# Single substitutions in an antibody Fv against Coxiella burnetii GlpE

The starting design was an antibody Fv that could not be placed with confidence on its target, the thiosulfate sulfurtransferase GlpE from Coxiella burnetii. Every structure and binding effect described here was predicted by computation, not measured.

Target sequence: MMYKQISHLEAWELVKKRDIVIADVRDQDSYEEEHIANALHLSMAKLQEYSEKADKEKPVLVYCYHGISSQSVAQHLVEQGFKEVYSLIGGFETWKAHHPTSDANKN

Starting design: VH: EVQLVQSGAEVKKPGASVKVSCKASGYTFTGSTIHWVRQAPGQGLEWIGGINLVYDKIIYRRKFQGRVTMTADTSTSTVYMELSSLRSEDTAVYYCAREGVFYRFYWGQGTLVTVSS VL: DVQVTQSPSSLSASVGDRVTITCRSSQSIDIRDDYSSLSWYLHKPGKAPQLLIYEISNRASGVPDRFSGSGSGTDFTLTISSLQPEDFATYYCMQVLGGRLTFGQGTKVEIK

Predicted structure:
Amino acid sequence: MMYKQISHLEAWELVKKRDIVIADVRDQDSYEEEHIANALHLSMAKLQEYSEKADKEKPVLVYCYHGISSQSVAQHLVEQGFKEVYSLIGGFETWKAHHPTSDANKN
Amino acid sequence: EVQLVQSGAEVKKPGASVKVSCKASGYTFTGSTIHWVRQAPGQGLEWIGGINLVYDKIIYRRKFQGRVTMTADTSTSTVYMELSSLRSEDTAVYYCAREGVFYRFYWGQGTLVTVSS
Amino acid sequence: DVQVTQSPSSLSASVGDRVTITCRSSQSIDIRDDYSSLSWYLHKPGKAPQLLIYEISNRASGVPDRFSGSGSGTDFTLTISSLQPEDFATYYCMQVLGGRLTFGQGTKVEIK
Repeated sequence: MMYKQISHLEAWELVKKRDIVIADVRDQDSYEEEHIANALHLSMAKLQEYSEKADKEKPVLVYCYHGISSQSVAQHLVEQGFKEVYSLIGGFETWKAHHPTSDANKN
Repeated sequence: EVQLVQSGAEVKKPGASVKVSCKASGYTFTGSTIHWVRQAPGQGLEWIGGINLVYDKIIYRRKFQGRVTMTADTSTSTVYMELSSLRSEDTAVYYCAREGVFYRFYWGQGTLVTVSS
Repeated sequence: DVQVTQSPSSLSASVGDRVTITCRSSQSIDIRDDYSSLSWYLHKPGKAPQLLIYEISNRASGVPDRFSGSGSGTDFTLTISSLQPEDFATYYCMQVLGGRLTFGQGTKVEIK
């Protein structure tokens, strides 16, 4: 089983059309500063709990800063039995230039 | 829990080859990279190379290029490191290490390889 | 190749001392670039290396809080706030960059 890499455009369509989990695997400070709208922060400890308890039929979009380290986390989830896992190409840095974030109220 | 169990100690003559195995359990074998690291007596830790099982990509440290071969058997969840043309300076403890998420590494117990005439 | 230099090569200290080990890399490390990281290991003869700190400053599970990591760019520090008898060992920093690992040469910490 393999995760899929998807572009920020494909990911945006996925987020709009599906009930999915968006998993931010960056450091806590980066997540608190700004993250993809409605993303969960999955630290290493939280990742283990999530892998054991989550609904593995629900799609998961994993992202990091630039789309590199999220690939290993996405593969880990697939191997824990998650059925549909994506890694965001370009990570948060690409997403924030095009799509909604937690900072939707910038003036 | 992640476990990496390595094959037992080996004694080899100069010019021979050695093949050390590393059997992974507790995680899905194809989910990460396995690295090989050694420590010769009185020396520090030295990286030999890594095999990325997700993309079948292998990177060798230049020093070992041409003498090391890393392979994997997915049916047994086992990675192998073969070092050829052995010299006395290849005497070392050889470790396999699984690269986990967030760059947390999980280590095997080590395999002593002794090269002596 | 990336070069990683530790300082000092060895030190002697008493139980209760604060110990500081530094690590300098020839390549800047920023975990926010996704392909580099720095970690600290403890290594005792006959045992596998034990992870202490990953991604610069995060303690691994089960590691006492007397161990801490800090740093940025090319300069990194492992601190043991109050040395204990079980802490004598050789310590290594390790850089990951683009799938390659580079260890510092090690720092041997001896109890007086």

Numbering runs sequentially along each chain rather than by an antibody scheme. Binder residues are marked heavy or light, and all others belong to the target. Each design added one substitution to the incumbent, the best design up to that point, and was compared with it.

## Light D34F

Predicted affinity for light D34F was compromised. The substitution replaced a small, acidic CDR-L1 side chain with a bulky aromatic one unable to form hydrogen bonds. Neither design had a reliable pose, so the loss could not be traced to a contact.

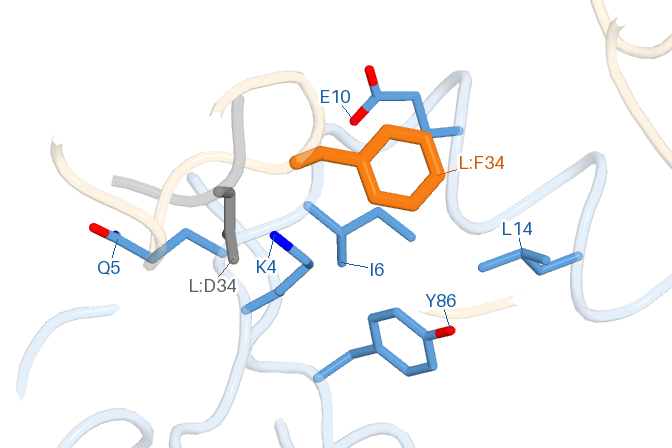
Light D34F near target K4, Q5 and I6, with the old binder laid onto the new pose, the old side chain gray, the new one orange and target residues blue. Throughout, dashed lines are the polar contacts of just the one model drawn; the text follows the consensus of the predictions, so the two can differ.

## Heavy G31A

The heavy G31A variant showed a loss of predicted affinity. Alanine added a methyl group to CDR-H1 and restricted its backbone, but with both poses uncertain, the cause remained open.

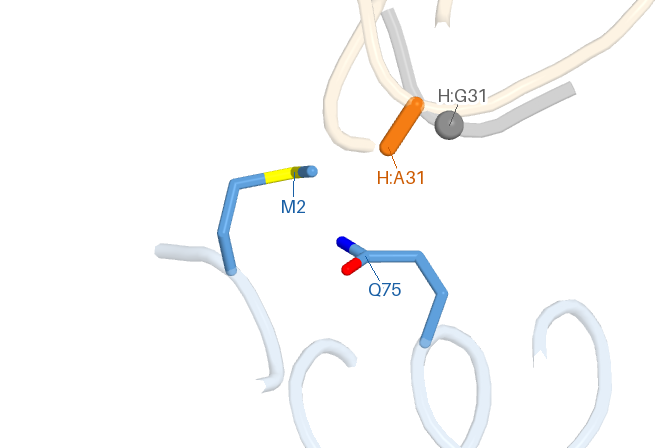
Heavy G31A near target M2 and Q75, with the old binder laid onto the new pose.

## Light I31W

Light I31W was predicted to weaken binding. A branched aliphatic side chain in CDR-L1 gave way to a much larger indole. The Fv still lacked a dependable placement, leaving no contacts to interpret.

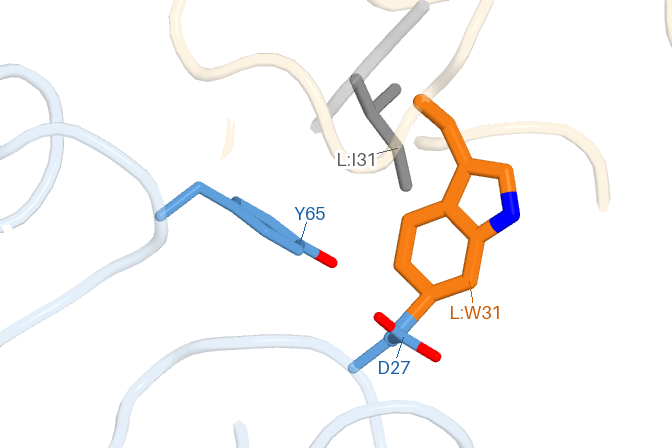
Light I31W with target D27 and Y65.

## Heavy T28R

The modelled grip of the heavy T28R variant on the target loosened. Exchanging a short polar side chain in CDR-H1 for a long, positively charged one left the pose unresolved, and the starting design remained the incumbent.

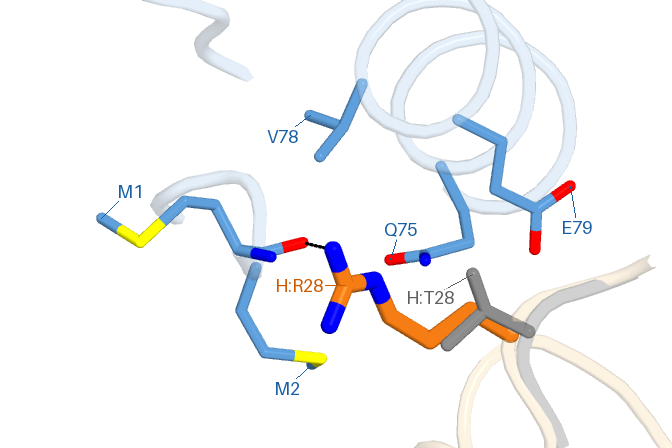
Heavy T28R near target M1, Q75 and E79, with the old binder laid onto the new pose.

## Heavy V54K

Under heavy V54K, predicted affinity for the target went up. The Fv now adopted a well-defined pose, in which this CDR-H2 lysine lay against M2 and Y3 of the target's N-terminal loop and hydrogen-bonded to Y3. Lysine offers both a long aliphatic stem and a polar tip, which probably suited this loop better than the short, nonpolar valine. The design became the incumbent.

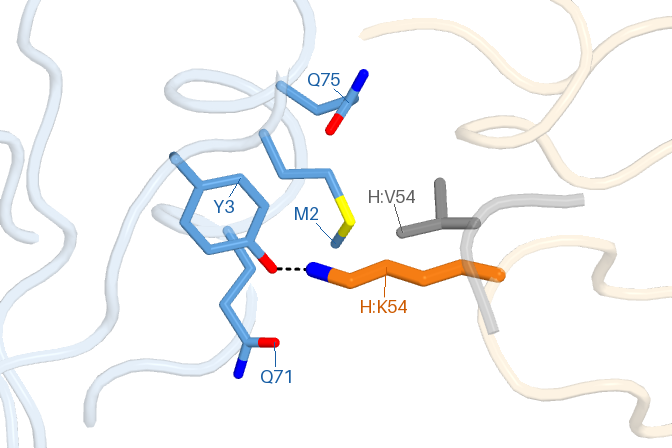
Heavy V54K with target M2, Y3, Q71 and Q75.

## Heavy I34L

With the incumbent as the baseline, heavy I34L kept predicted affinity about level. Neither isomer made a stable target contact from this CDR-H1 position. Elsewhere, heavy T28 gained a hydrogen bond to Q75 and heavy F102 reached V73, while heavy R104 lost its contact with M44. These shifts may have offset one another, and the substitution was not kept.

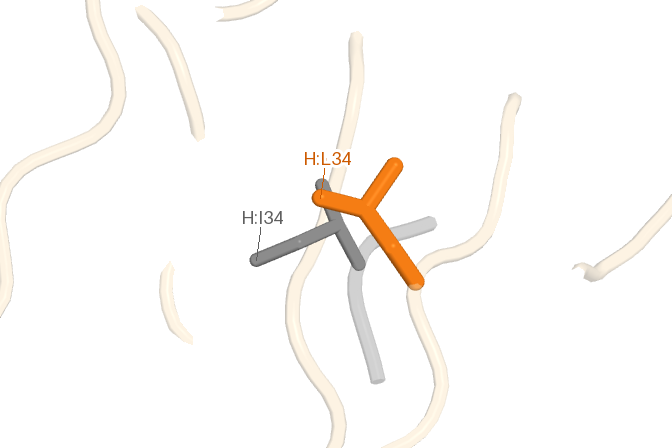
Heavy I34L, with no target residue close enough to be drawn.

## Heavy F102L

Predicted affinity for heavy F102L was severely compromised. In the incumbent, this CDR-H3 phenylalanine rested against S43 and M44, where a target loop enters a helix. With leucine, the complex could no longer be modelled reliably. Hydrophobicity alone therefore seemed insufficient, and the broad, flat ring was probably what this surface required.

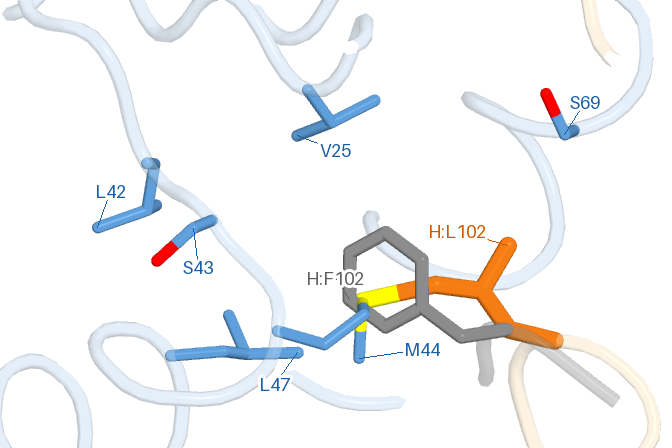
Heavy F102L with target V25, S43, M44 and L47.

## Heavy K54P

The heavy K54P variant lost predicted affinity. Proline removed the lysine that had engaged M2 and Y3, and the pose became uncertain. Like the original valine, proline is compact and has no polar tip, consistent with a need for reach or hydrogen bonding here. Its ring may also have distorted CDR-H2. Lysine was retained.

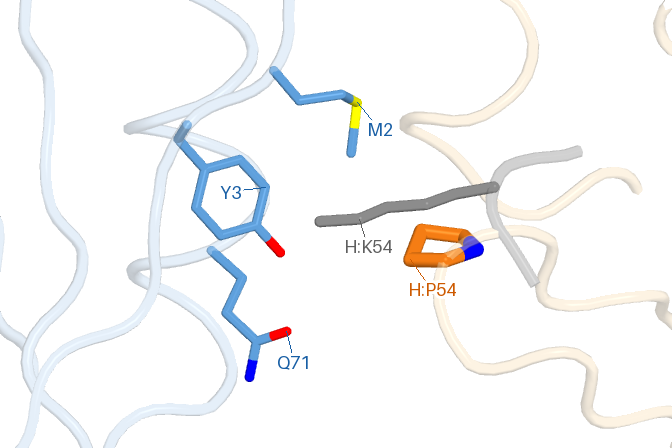
Heavy K54P with target M2, Y3 and Q71.

## Light D34Y

Light D34Y was predicted to weaken binding greatly. The aspartate had nestled against C64, Y65 and I68, forming hydrogen bonds to S69 and to the backbone of Y65, H66 and G67. The tyrosine variant had no trustworthy pose. Backbone amides in a loop leading into a helix often cradle an anion, and a large, neutral phenol probably could not take the carboxylate's place.

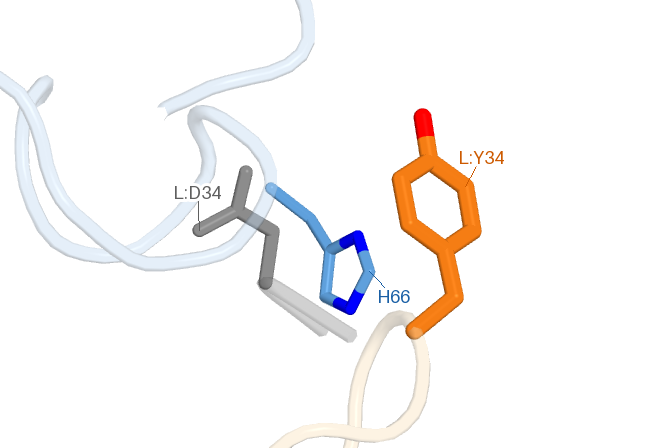
Light D34Y near target H66, with the old binder laid onto the new pose.

## Heavy V101P

The modelled grip of the heavy V101P variant tightened substantially. The CDR-H3 valine had contacted L47, S72, V73 and H76 on the target's helices, and proline kept this patch while exchanging S72 for M44. Heavy F102 also gained contact with V73, and heavy T30 met M2 and hydrogen-bonded to Q75. In return, heavy T28 lost its packing against E79, and heavy K54 lost a hydrogen bond to Y3.

Proline may have held CDR-H3 in a shape that fitted this largely nonpolar surface, although the shifts elsewhere could also have contributed. The design became the incumbent, carrying heavy V54K forward.

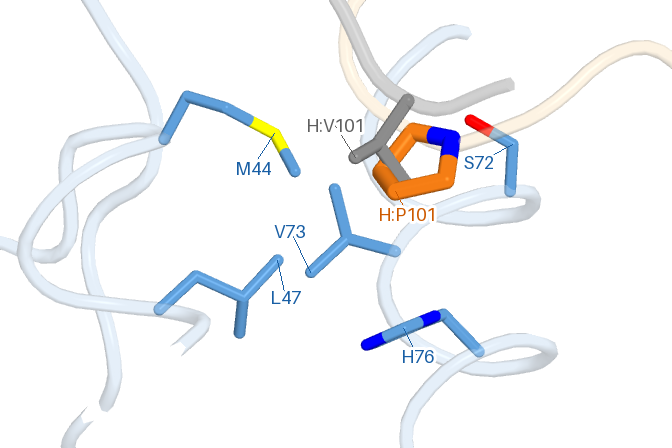
Heavy V101P with target M44, L47, S72, V73 and H76.

## Heavy N52D

Under heavy N52D, predicted affinity held roughly steady. Neither the amide nor the acid touched the target consistently from this CDR-H2 position, which may explain why the charge was tolerated. Heavy T28 gained hydrogen bonds with M1, Q75 and E79, whereas heavy T30 released M2 and Q75 and heavy R104 released M44. The incumbent stood.

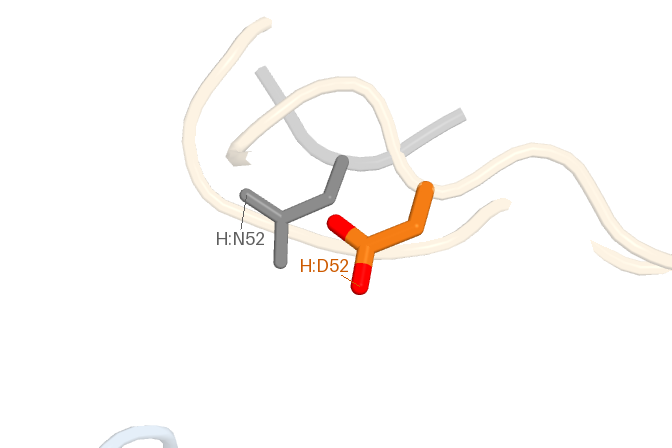
Heavy N52D, with no target residue near enough to be shown.

## Light D34Y

With the incumbent, now carrying heavy P101, as the baseline, light D34Y sharply lowered predicted affinity. The aspartate had made the same hydrogen bonds to S69 and the Y65–G67 backbone, and had also packed against H66. Tyrosine again left the Fv without a settled pose. The improved CDR-H3 apparently could not compensate for losing this polar anchor.

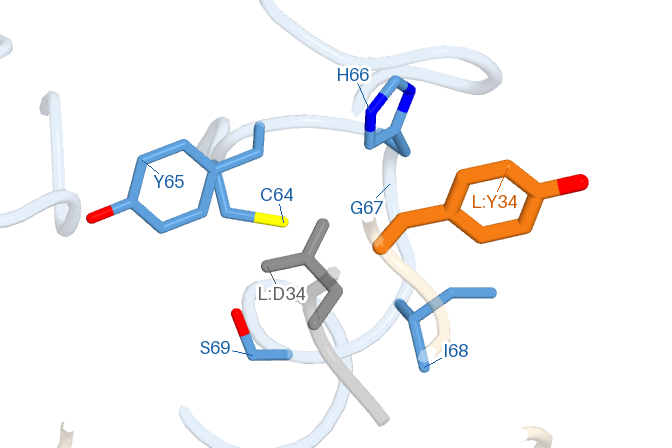
Light D34Y with target C64, Y65, H66, G67, I68 and S69.

## Heavy R104I

Predicted affinity for heavy R104I was improved. Both residues lay against M44 from CDR-H3, so the contacts alone did not explain the gain. A compact hydrophobic side chain was plausibly a better partner for methionine than a flexible, charged one that is costly to withdraw from water. The substitution joined heavy V54K and V101P in the incumbent.

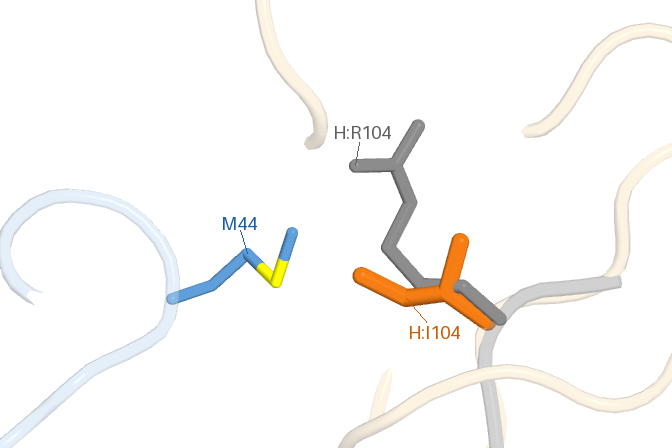
Heavy R104I with target M44.

## Light D33N

The light D33N variant was near parity in predicted affinity. Aspartate and asparagine alike only grazed H66 and I68, while heavy P101 and light Y54 lost contact with M44. The charge at this CDR-L1 position thus appeared dispensable, despite lying next to the closely engaged light D34. The substitution was not carried forward.

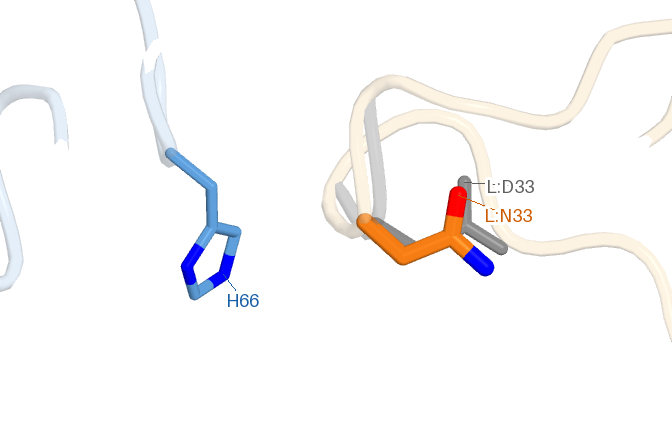
Light D33N with target H66.

## Heavy G31A

Heavy G31A had essentially no effect on predicted binding in this background. Glycine had only brushed M2 and Q75, whereas alanine packed against both, and heavy T28 gained hydrogen bonds with M1, Q75 and E79. However, heavy S32 lost its hydrogen bond to E79, and heavy K54 no longer packed against Y3 or bonded to its backbone.

Contacts seemed to have been redistributed without net benefit, and glycine was kept. The same substitution had been unfavorable in the starting design, suggesting that its effect depended on the surrounding sequence.

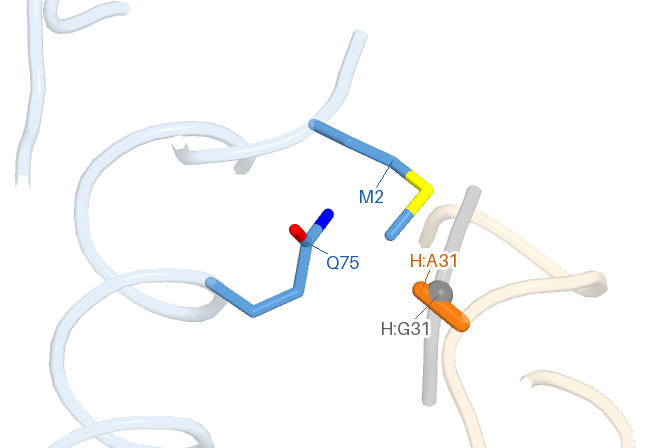
Heavy G31A with target M2 and Q75.

## Final design and target preferences

The best design combined heavy V54K, V101P and R104I. It was predicted to bind far better than the starting design, and its interface was modelled with confidence.

Final design: VH: EVQLVQSGAEVKKPGASVKVSCKASGYTFTGSTIHWVRQAPGQGLEWIGGINLKYDKIIYRRKFQGRVTMTADTSTSTVYMELSSLRSEDTAVYYCAREGPFYIFYWGQGTLVTVSS VL: DVQVTQSPSSLSASVGDRVTITCRSSQSIDIRDDYSSLSWYLHKPGKAPQLLIYEISNRASGVPDRFSGSGSGTDFTLTISSLQPEDFATYYCMQVLGGRLTFGQGTKVEIK

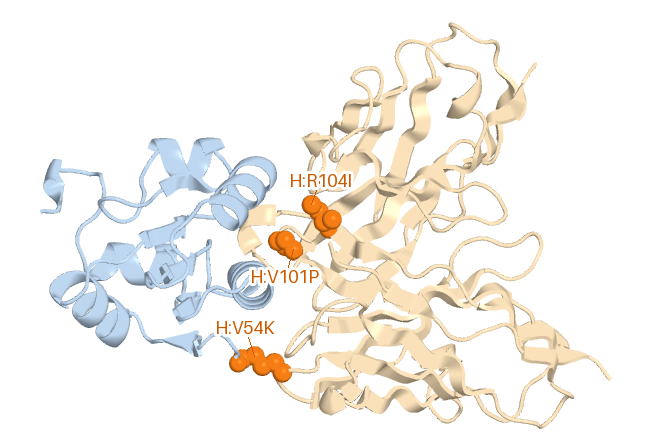
The whole final complex, with the target pale blue, the binder pale orange and the side chains that differ from the start as orange spheres.

The predictions favored a small, anionic side chain at light 34, where aspartate hydrogen-bonded to S69 and the backbone of Y65 through I68. Light R32 and light Y35 flanked it, lying against Y65 and I68 respectively.

Around M44, they favored nonpolar side chains of particular shapes: proline at heavy 101, an aromatic ring at heavy 102 and isoleucine over arginine at heavy 104. The framework residue light Y54 also met M44.

At heavy 54, they favored a long side chain with a polar tip, able to reach Y3. Further polar contacts linked heavy Y55 to Q5, heavy T30 to Q75, and heavy S32 and heavy R98 to E79, the last through a salt bridge, although these positions were not varied.

Conservative changes at heavy 34, heavy 52 and light 33, which made little or no contact, offered no predicted gain. The predictions argued against valine or proline at heavy 54, and most strongly against trading the heavy F102 ring for leucine or replacing light D34 with a bulky aromatic residue.